The starting design was an antibody Fv that sat across a helix, a neighbouring strand and a loop of its target, a stress responsive protein from Chloroflexota. All structures and binding effects described here were computed, not measured.

Target sequence: MIQHIVLFRLNESVDDLLVSDLMANFEALPAAIPEIEHLEVARDIVGRPVSCHFGLVSRFADREALQRYQAHPVHVAAFERTKAHLDHMLVLDYELEA

Starting design: VH: EVQLQESGAELMKPGASVKISCKATGYYIMDMFLEWIKQRPGHSLEWIGEIILQMGMIYYNEKVKGKVTFTADASSNTAYMQLSSLTSEDSAVYYCARLRSRLDYWGQGTTLTVSS VL: DIELTQSPATLSVTPGDSVSLSCRASQSVSKILHWYQQKSHESPRLLIKYGSKLDSGIPSRFSGSGSGTDFTLSINSVETEDFGVYFCQQNYKDPYTFGGGTKLDIK

Here is the predicted structure of the unmutated complex.
């Protein structure tokens, strides 16, 4: 089991509606992408200068499932929406015990 | 200050391969969304593709699939684009550029000339 | 692919004139449309982001408007340093695409 965590900091075009719209695009992914074992989409609530705006906590069976997810057209489309407003992204991948 | 410095001009024969480099300074290439763009005289700019090292992801424009290979070396902070089976249609200026929501920093361009 | 059509192809003006350049998308790109300037023998430089937001350090005589499919770049009182080629670009949908450019020439 692979835990895949992604944090998104958006640029100066950000507002609460944009964040909600981008989150909704990712929230739609489990219905279309069977590789997703778990997906949580979360908004930052503190708003520090170093904070992201929202992030993903997701799980996949193995590295091959994660790769199929990342290449999936529905994921590519959702990620494109965020990329258009993205200032910075951080990624953490690690193994979980089954 | 972010700078993207590309390798020098190349003169190549048809059928050969070439590798163009893009060295970043002032920013880690591992934190970049890096784009490659082709400009032929009298033609529009053409997006070749993107490398996203943070996610191990590479996207090629379908028009250049099989022609182009992207690689990178984190230790030298340098990205590479290899073009294979060169033809005169590959003669162009090639740019690397950073995508940070839009293309905000561009390399100076590498002129490739393929002559028979 | 989303096609970006720029018009006119060439625009000849005298310094001090005001001009508008058009970019039309074959389908909606929302506001994810950016404008670049390319002077002779130089790489492109970002001018306008998201259809209408001036990039840092760009003179206020430049402005942009539009969303969806129809976008306009305006230059109020053209200066001699403004001559060159102007491109629109979208990264709303893969593959990313550019317009054919509008060449701004001195009359």
């Amino acid at each position: 089991m692979i835990q895949h965590i992604v944090l998104f900091r958006l640029n100066e075009s950000v507002d609460d509606l944009l964040v909600s719209d981008l989150m909704a695009n990712f929230e739609a992914l489990p219905a279309a992408i069977p590789e997703i074992e778990h997906l949580e989409v979360a908004r930052d609530i503190v708003g520090r200068p170093v904070s992201c705006h929202f992030g993903l906590v997701s799980r996949f069976a193995d590295r091959e499932a994660l790769q199929r997810y990342q290449a999936h057209p529905v994921h590519v489309a959702a990620f494109e929406r965020t990329k258009a407003h993205l200032d910075h992204m951080l990624v953490l991948d690690y193994e979980l015990e089954a | 200050e972010v700078q993207l410095q590309e390798s020098g001009a190349e003169l190549m024969k048809p059928g050969a391969s070439v590798k163009i480099s893009c060295k970043a300074t002032g920013y880690y290439i591992m934190d970049m969304f890096l784009e490659w763009i082709k400009q032929r005289p009298g033609h529009s700019l053409e997006w070749i593709g993107e490398i996203i090292l943070q996610m191990g992801m590479i996207y090629y424009n379908e028009k250049v699939k099989g022609k182009v290979t992207f690689t990178a070396d984190a230790s030298s902070n340098t990205a590479y684009m290899q073009l294979s089976s060169l033809t005169s249609e590959d003669s162009a200026v090639y740019y690397c550029a950073r995508l940070r929501s839009r293309l905000d920093y561009w390399g100076q361009g590498t002129t490739l000339t393929v002559s028979s | 692919d989303i096609e970006l059509t720029q018009s006119p192809a060439t625009l000849s003006v005298t310094p001090g004139d005001s001009v508008s350049l058009s970019c039309r998308a074959s389908q909606s790109v929302s506001k994810i449309l950016h404008w670049y300037q390319q002077k002779s023998h130089e790489s492109p430089r970002l001018l306008i982001k998201y259809g209408s937001k001036l990039d840092s350090g760009i003179p206020s005589r430049f402005s942009g408007s539009g969303s969806g499919t129809d976008f306009t770049l305006s230059i109020n009182s053209v200066e001699t340093e403004d001559f060159g080629v102007y491109f629109c670009q979208q990264n709303y949908k893969d593959p990313y695409t550019f317009g054919g450019g509008t060449k701004l020439d001195i009359k």

Numbering is sequential along each chain; binder residues are marked VH or VL, and unmarked residues belong to the target. VH Phe33, Ile52, Met55 and Met57 covered a hydrophobic patch around Phe79 and Met89. Salt bridges joined VH Glu50 to Lys83, VH Arg100 to Asp87, and VL Lys49 to Glu12, while the VL loops lay along the helix from Glu80 to Ala84.

The first mutant combined VH S101G in CDR-H3 with VL D94S in CDR-L3. The serine had hydrogen-bonded to Asn11 and the Leu86 backbone and touched His85; the aspartate had lain close to Glu80. The pair likely favored complex formation and became the running best. VH Gly101 only grazed the target, but VL Ser94 hydrogen-bonded to Glu80, and VH Arg102 gained a salt bridge to Glu12. Relief of repulsion between carboxylates plausibly contributed, although neither edit was tested alone.

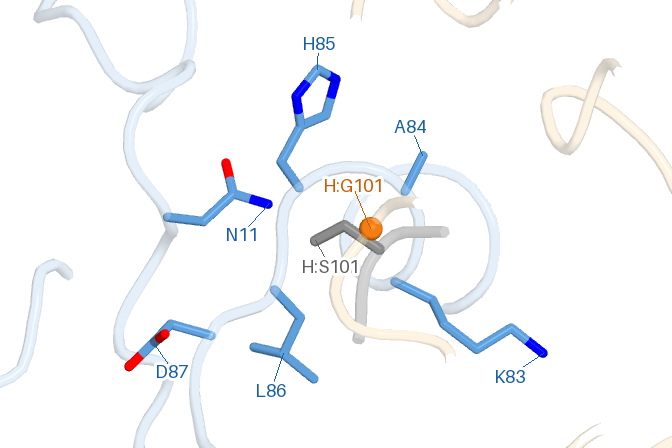
VH S101G is shown near Asn11, His85 and Leu86, with the old side chain gray, the new orange and target residues blue. Only one of the repeated predictions is pictured each time, with dashes for its possible hydrogen bonds; the text goes by what most predictions agree on, which may be fewer bonds.

VL Y92S, K93T and Y96F altered CDR-L3. VL Tyr92 had held Arg81 through packing and a backbone hydrogen bond, VL Lys93 had brushed Glu80, and VL Tyr96 had hydrogen-bonded to Lys83. The predicted interface was worse than that of the running best. VL Ser92 no longer held Arg81, and VL Phe96, lacking a hydroxyl, made no lasting contact. Either loss could have loosened the hold on the helix.

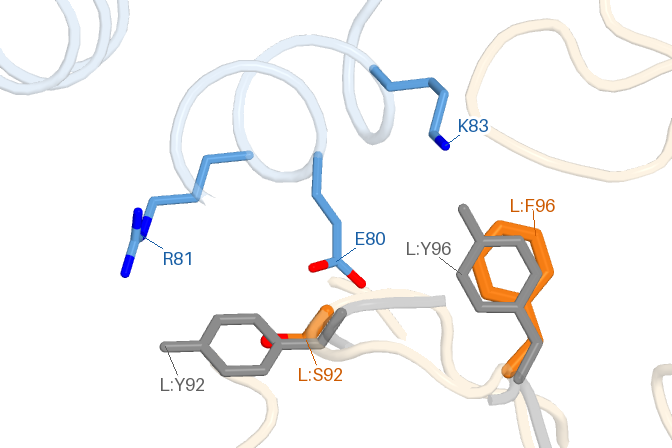
VL Y92S and Y96F are shown with Glu80, Arg81 and Lys83.

The next mutant carried VH Q54R with VL Y50R and Y92K. VH Gln54 had rested on Met89 and VL Tyr92 on Arg81, while VL Tyr50 had packed against Ser13 and His85 and hydrogen-bonded to Asn11 and the Ala84 backbone. Modelled association was strongly disfavored relative to the running best. VH Arg54 shifted to Val91, and VL Lys92 lost Arg81. VL Arg50 paired with Glu12, but VH Arg102 ceased to, so tyrosine packing was apparently surrendered for a mere exchange of salt bridges.

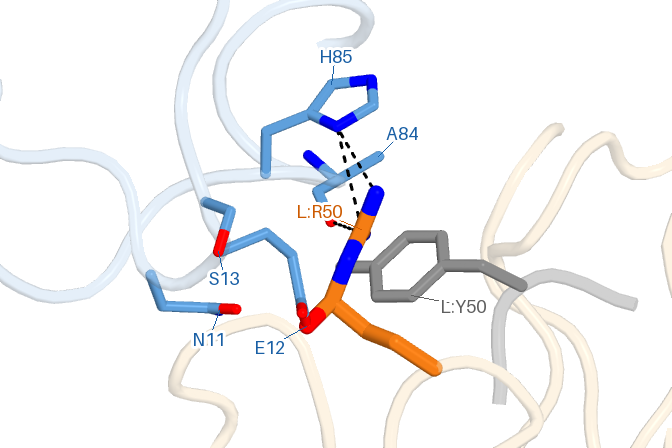
VL Y50R is shown with Asn11, Glu12, Ser13, Ala84 and His85.

VH F33I and L53Q came with VL G51A. Of the old residues, only VH Phe33 in CDR-H1 had steadily touched the target, at Phe79, Lys83, Leu86 and Met89. This variant was predicted to bind better and became the running best. VH Ile33 kept only Lys83, VH Met55 regained contact with Phe79, and the other edited residues stayed off the interface. The contacts do not readily explain the gain.

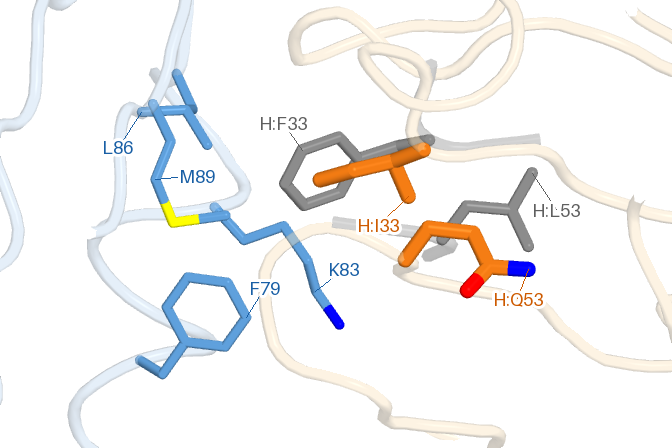
VH F33I and L53Q are shown with Phe79, Lys83, Leu86 and Met89.

VH Y28P, D31L and M55L followed. The tyrosine had made no lasting contact, the aspartate had touched His88, and the methionine, in CDR-H2, had covered Val6, Phe79 and Met89. Computed binding improved, and all three edits entered the running best. VH Leu55 lay against Phe79, Met89 and Val91, and neighbouring VH Gln54 gained a hydrogen bond to the Met89 backbone. Leucine may fit this patch with less flexibility to lose than methionine, though VH Pro28 and Leu31, both out of contact, could have helped indirectly.

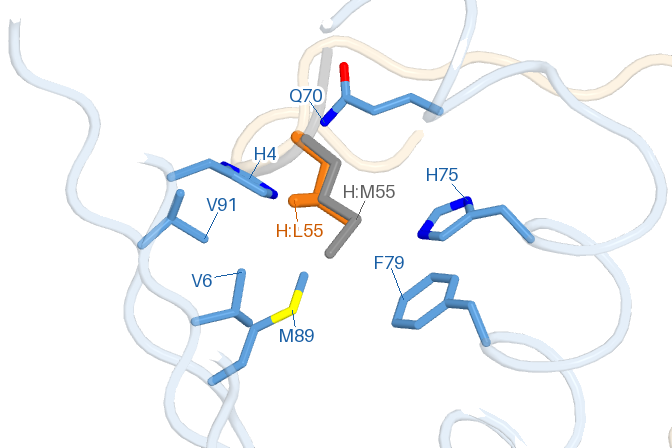
VH M55L is shown with Val6, Phe79, Met89 and Val91.

VH R102T and VL I32V replaced an arginine paired with Glu12 and an isoleucine resting on Ala84 and His85. On balance, predicted binding was about the same, and the running best was retained. The salt bridge vanished and the valine barely reached the helix, but VH Gly101 formed a backbone-to-backbone hydrogen bond with Leu86, which may have compensated.

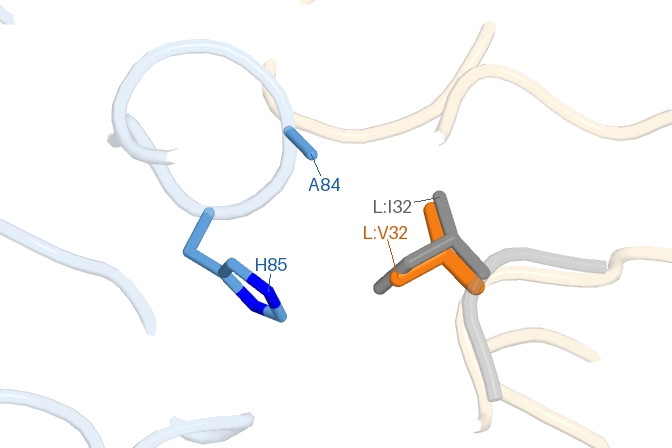
VL I32V is shown beside Ala84 and His85.

VH I33F and Q54M were combined with VL K53T. The isoleucine had touched Lys83, the glutamine had bonded to the Met89 backbone, and the lysine had skimmed Glu12 and Ser13. These edits were predicted to disfavor complex formation. VH Phe33 recovered its broad packing, VH Met54 touched Met89 without the hydrogen bond, and VL Thr53 was out of contact. The missing bond is a plausible cause; again, broader packing at VH 33 did not accompany the better design.

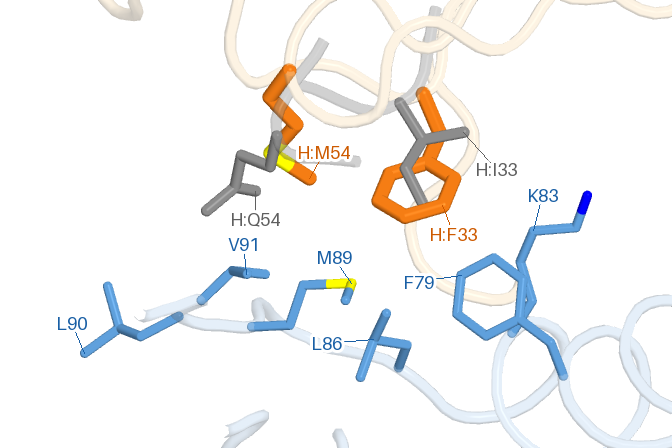
VH I33F and Q54M are shown with Phe79, Lys83, Leu86 and Met89.

VH Y59V and R100W changed a tyrosine lying on Val76 and the arginine paired with Asp87. The modelled interface fell short of the running best. VH Val59 lost Val76, while VH Trp100 packed against Asn11 and Asp87 and hydrogen-bonded to the latter. Neutral hydrogen bonds may have been a poor substitute for charge pairing, though the lost packing could also have mattered.

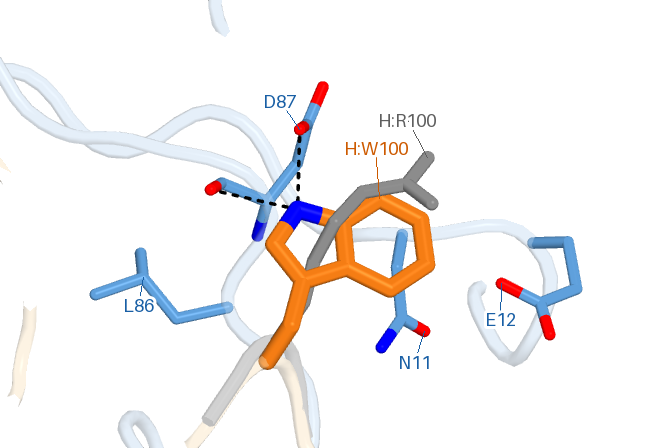
VH R100W is shown with Asn11, Glu12, Leu86 and Asp87.

Another mutant joined VH Q54Y to VL Y92H and K93Y. The glutamine had bonded to the Met89 backbone, the tyrosine by now bonded to Arg81 through both backbone and side chain, and the lysine had brushed Glu80. Predicted association was disfavored relative to the running best. VH Tyr54 lay against His88 and Met89, and VL His92 and Tyr93 against Arg81. The side-chain hydrogen bonds to Met89 and Arg81 disappeared, however, as did that from VL Ser94 to Glu80, suggesting that extra aromatic packing could not replace them.

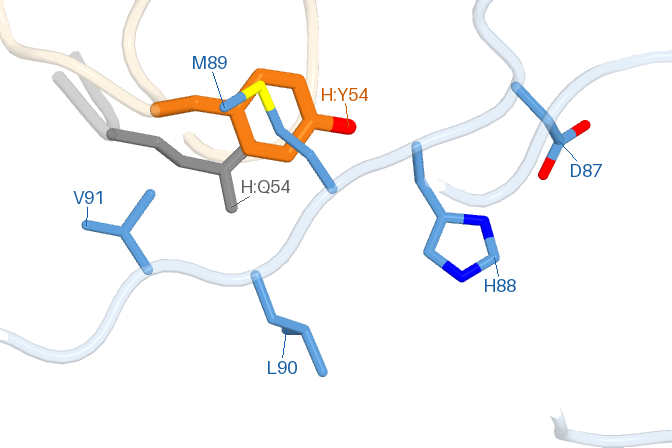
VH Q54Y is shown along the strand from Asp87 to Val91.

VH L99V, VL Y92N and VL S94T changed residues that had engaged Lys83, Arg81 and Glu80, respectively. The variant was predicted to bind far worse. VL Thr94 preserved the hydrogen bonds to Glu80, but the shorter VH Val99 and VL Asn92 lost their partners, and VH Gln54 lost its bond to Met89. Those losses seem likelier causes than the threonine.

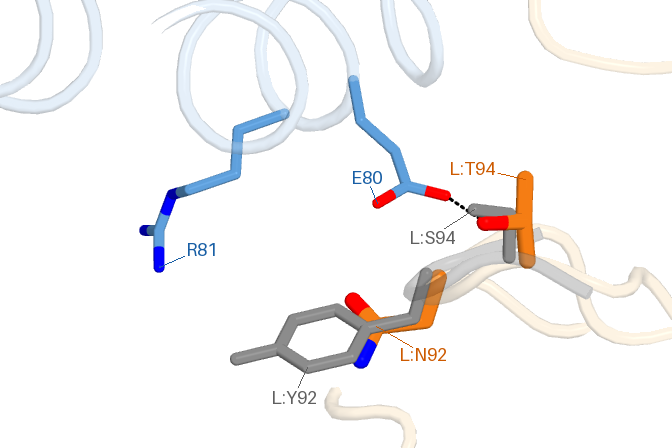
VL S94T and Y92N are shown with Glu80 and Arg81.

VH R100Y and the framework edit VL K49E replaced the salt-bridge partners of Asp87 and Glu12. Computed binding was sharply reduced. VH Tyr100 still touched and hydrogen-bonded to Asp87, but VL Glu49 made no steady contact, and VH Arg102 also released Glu12. This acidic part of the target probably needs positive charge opposite it.

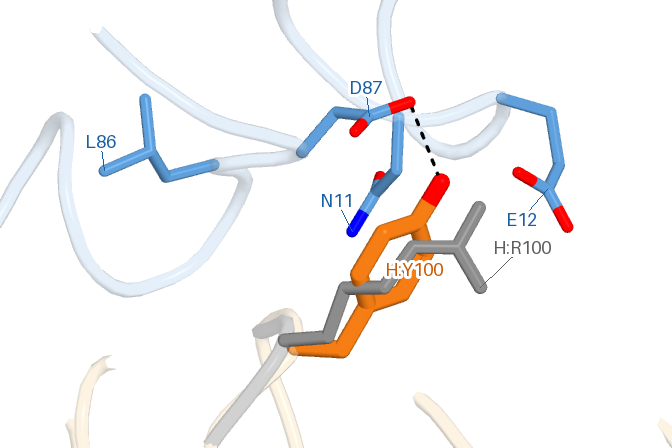
VH R100Y is shown with Asn11, Glu12, Leu86 and Asp87.

VH Q54I, L99P and G101E altered the glutamine bonded to Met89, the leucine against Lys83, and the glycine skimming Asn11 and the helix end. The overall prediction was much poorer binding. VH Ile54 offered only packing, against Met89 and Val91; VH Pro99 lost Lys83; and VH Glu101 grazed Leu86 and Asp87. VH Arg100 and Arg102 both lost their salt bridges, perhaps because proline distorted CDR-H3 or the new carboxylate disturbed its charge pairing.

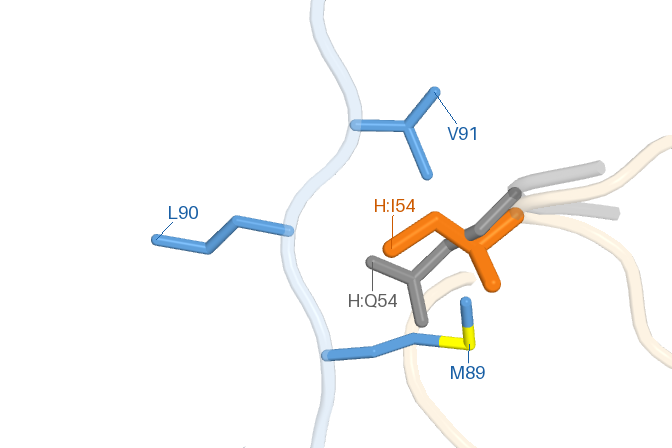
VH Q54I is shown with Met89, Leu90 and Val91.

VH L55N and VL Y50L changed the leucine on Phe79, Met89 and Val91 and the CDR-L2 tyrosine spanning Asn11, Ser13, Ala84 and His85. The pair was expected to disfavor complex formation. VH Asn55 retained only Met89, and VL Leu50 only His85. Each was plausibly mismatched: a polar amide faced a hydrophobic patch, and a hydrocarbon faced hydrogen-bonding groups.

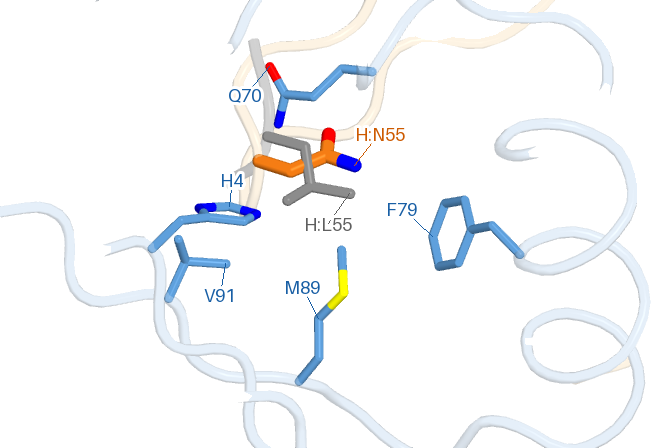
VH L55N is shown with Phe79, Met89 and Val91.

VH Q53L, Q54M and R102G came next. VH Gln53 had been out of contact, VH Gln54 had bonded to Met89, and VH Arg102 had paired with Glu12. The computed interface was far worse than that of the running best. VH Leu53 stayed clear of the target, and both polar interactions were lost, along with the backbone bond from VH Arg100 to Asn11. Since a mutant with VH Thr102 had been tolerated, the salt bridge alone is an unlikely explanation; glycine's flexibility or the lost Met89 bond may have added to the cost.

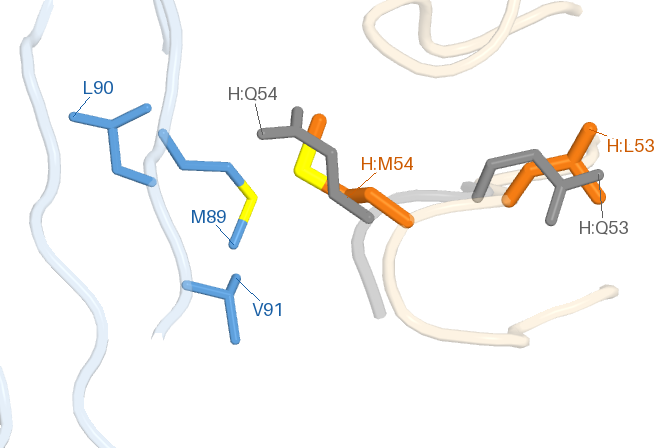
VH Q54M and Q53L are shown with Met89, Leu90 and Val91.

VH L55Y and M57T accompanied VL Y50N. The leucine had covered the hydrophobic patch, the methionine had touched Gln70, and the tyrosine had linked the Asn11 loop to the helix. Modelled association was less favorable than for the running best. VH Tyr55 kept Phe79 and Met89 and reached His4, Gln70 and His75, and VH Thr57 kept Gln70. VL Asn50, however, scarcely met the target, and packing on Val76 and Lys83 was reduced elsewhere. These losses seemingly outweighed the new contacts.

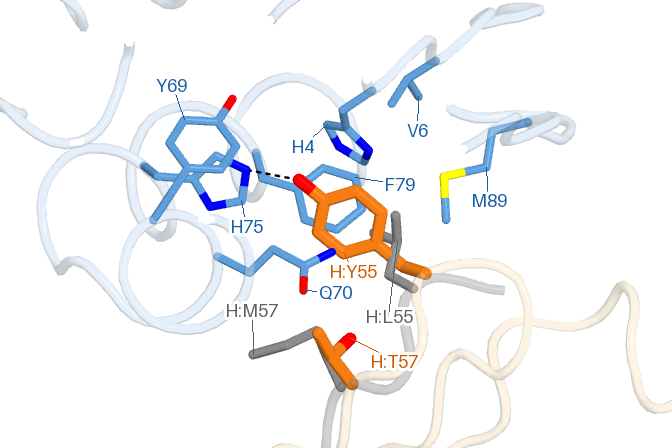
VH L55Y and M57T are shown with His4, Gln70, His75, Phe79 and Met89.

VH E50S was tried with VL I32L and S94D. The glutamate had paired with Lys83, the isoleucine had touched Ala84 and His85, and the serine had hydrogen-bonded to Glu80. This mutant was predicted to bind worse. VH Ser50 only brushed Lys83, VL Leu32 lost His85, and VL Asp94 again placed a negative charge beside Glu80. A poorer charge match with the helix is the likely reason, consistent with the first mutant.

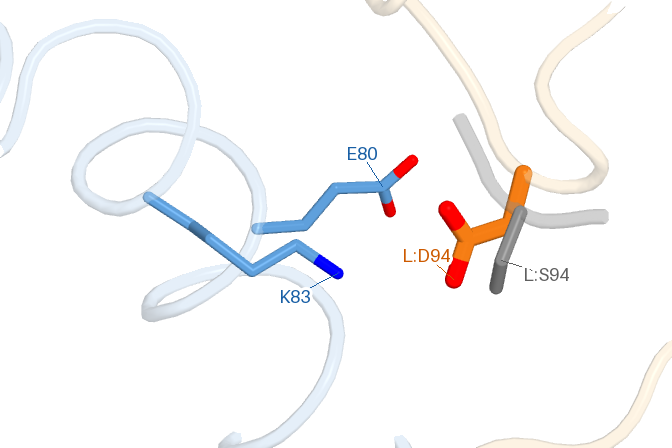
VL S94D is shown with Glu80 and Lys83.

VH L55M and R102A replaced the leucine on the hydrophobic patch and the arginine paired with Glu12. Predicted binding was reduced. VH Met55 kept Phe79 and Met89 but missed Val91, VH Ala102 made no lasting contact, and VH Arg100 lost its bond to Asn11. The tolerated VH Thr102 mutant had shared those CDR-H3 losses, which hints at a preference for leucine at VH 55 without isolating it.

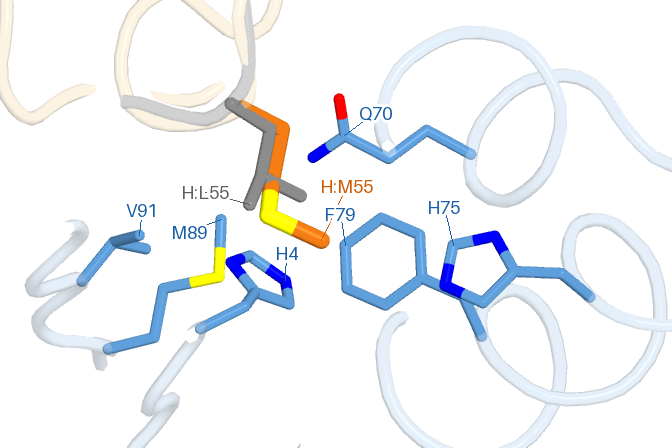
VH L55M is shown with Phe79, Met89 and Val91.

The best design overall was the fifth mutant, which had accumulated VH Y28P, D31L, F33I, L53Q, M55L and S101G with VL G51A and D94S. Its interface was modelled with confidence, and it was predicted to bind far better than the starting design.

Final design: VH: EVQLQESGAELMKPGASVKISCKATGYPIMLMILEWIKQRPGHSLEWIGEIIQQLGMIYYNEKVKGKVTFTADASSNTAYMQLSSLTSEDSAVYYCARLRGRLDYWGQGTTLTVSS VL: DIELTQSPATLSVTPGDSVSLSCRASQSVSKILHWYQQKSHESPRLLIKYASKLDSGIPSRFSGSGSGTDFTLSINSVETEDFGVYFCQQNYKSPYTFGGGTKLDIK

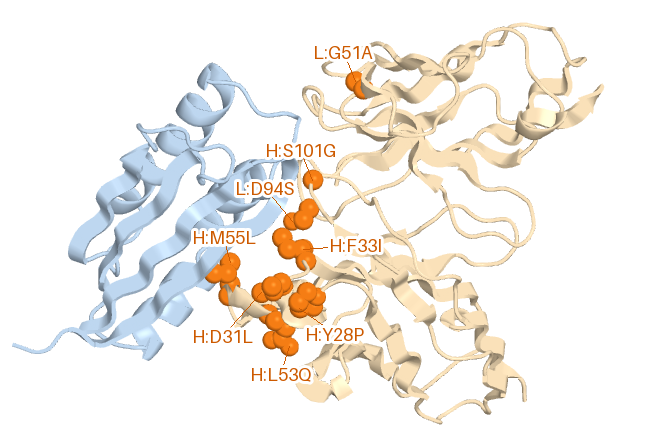
The final complex is shown with the target pale blue, the binder pale orange and side chains that differ from the start as orange spheres.

The predictions favored a binder that matched the target's charges: VH Glu50 against Lys83, VH Arg100 against Asp87, VL Lys49 and the more dispensable VH Arg102 against Glu12, and a neutral hydroxyl at VL 94 beside Glu80. They favored leucine at VH 55 on Phe79, Met89 and Val91, with glutamine at VH 54 to hydrogen-bond to the strand backbone. Along the helix, they favored tyrosines at VL 50, 92 and 96 and VH 59, aliphatic residues at VH 33 and 99, and glycine at VH 101. Because edits always came in groups, these preferences remain inferences. The changes to avoid were acidic residues facing Glu12, Glu80 or Asp87, replacement of the interface tyrosines, and added bulk at the expense of a hydrogen bond or salt bridge.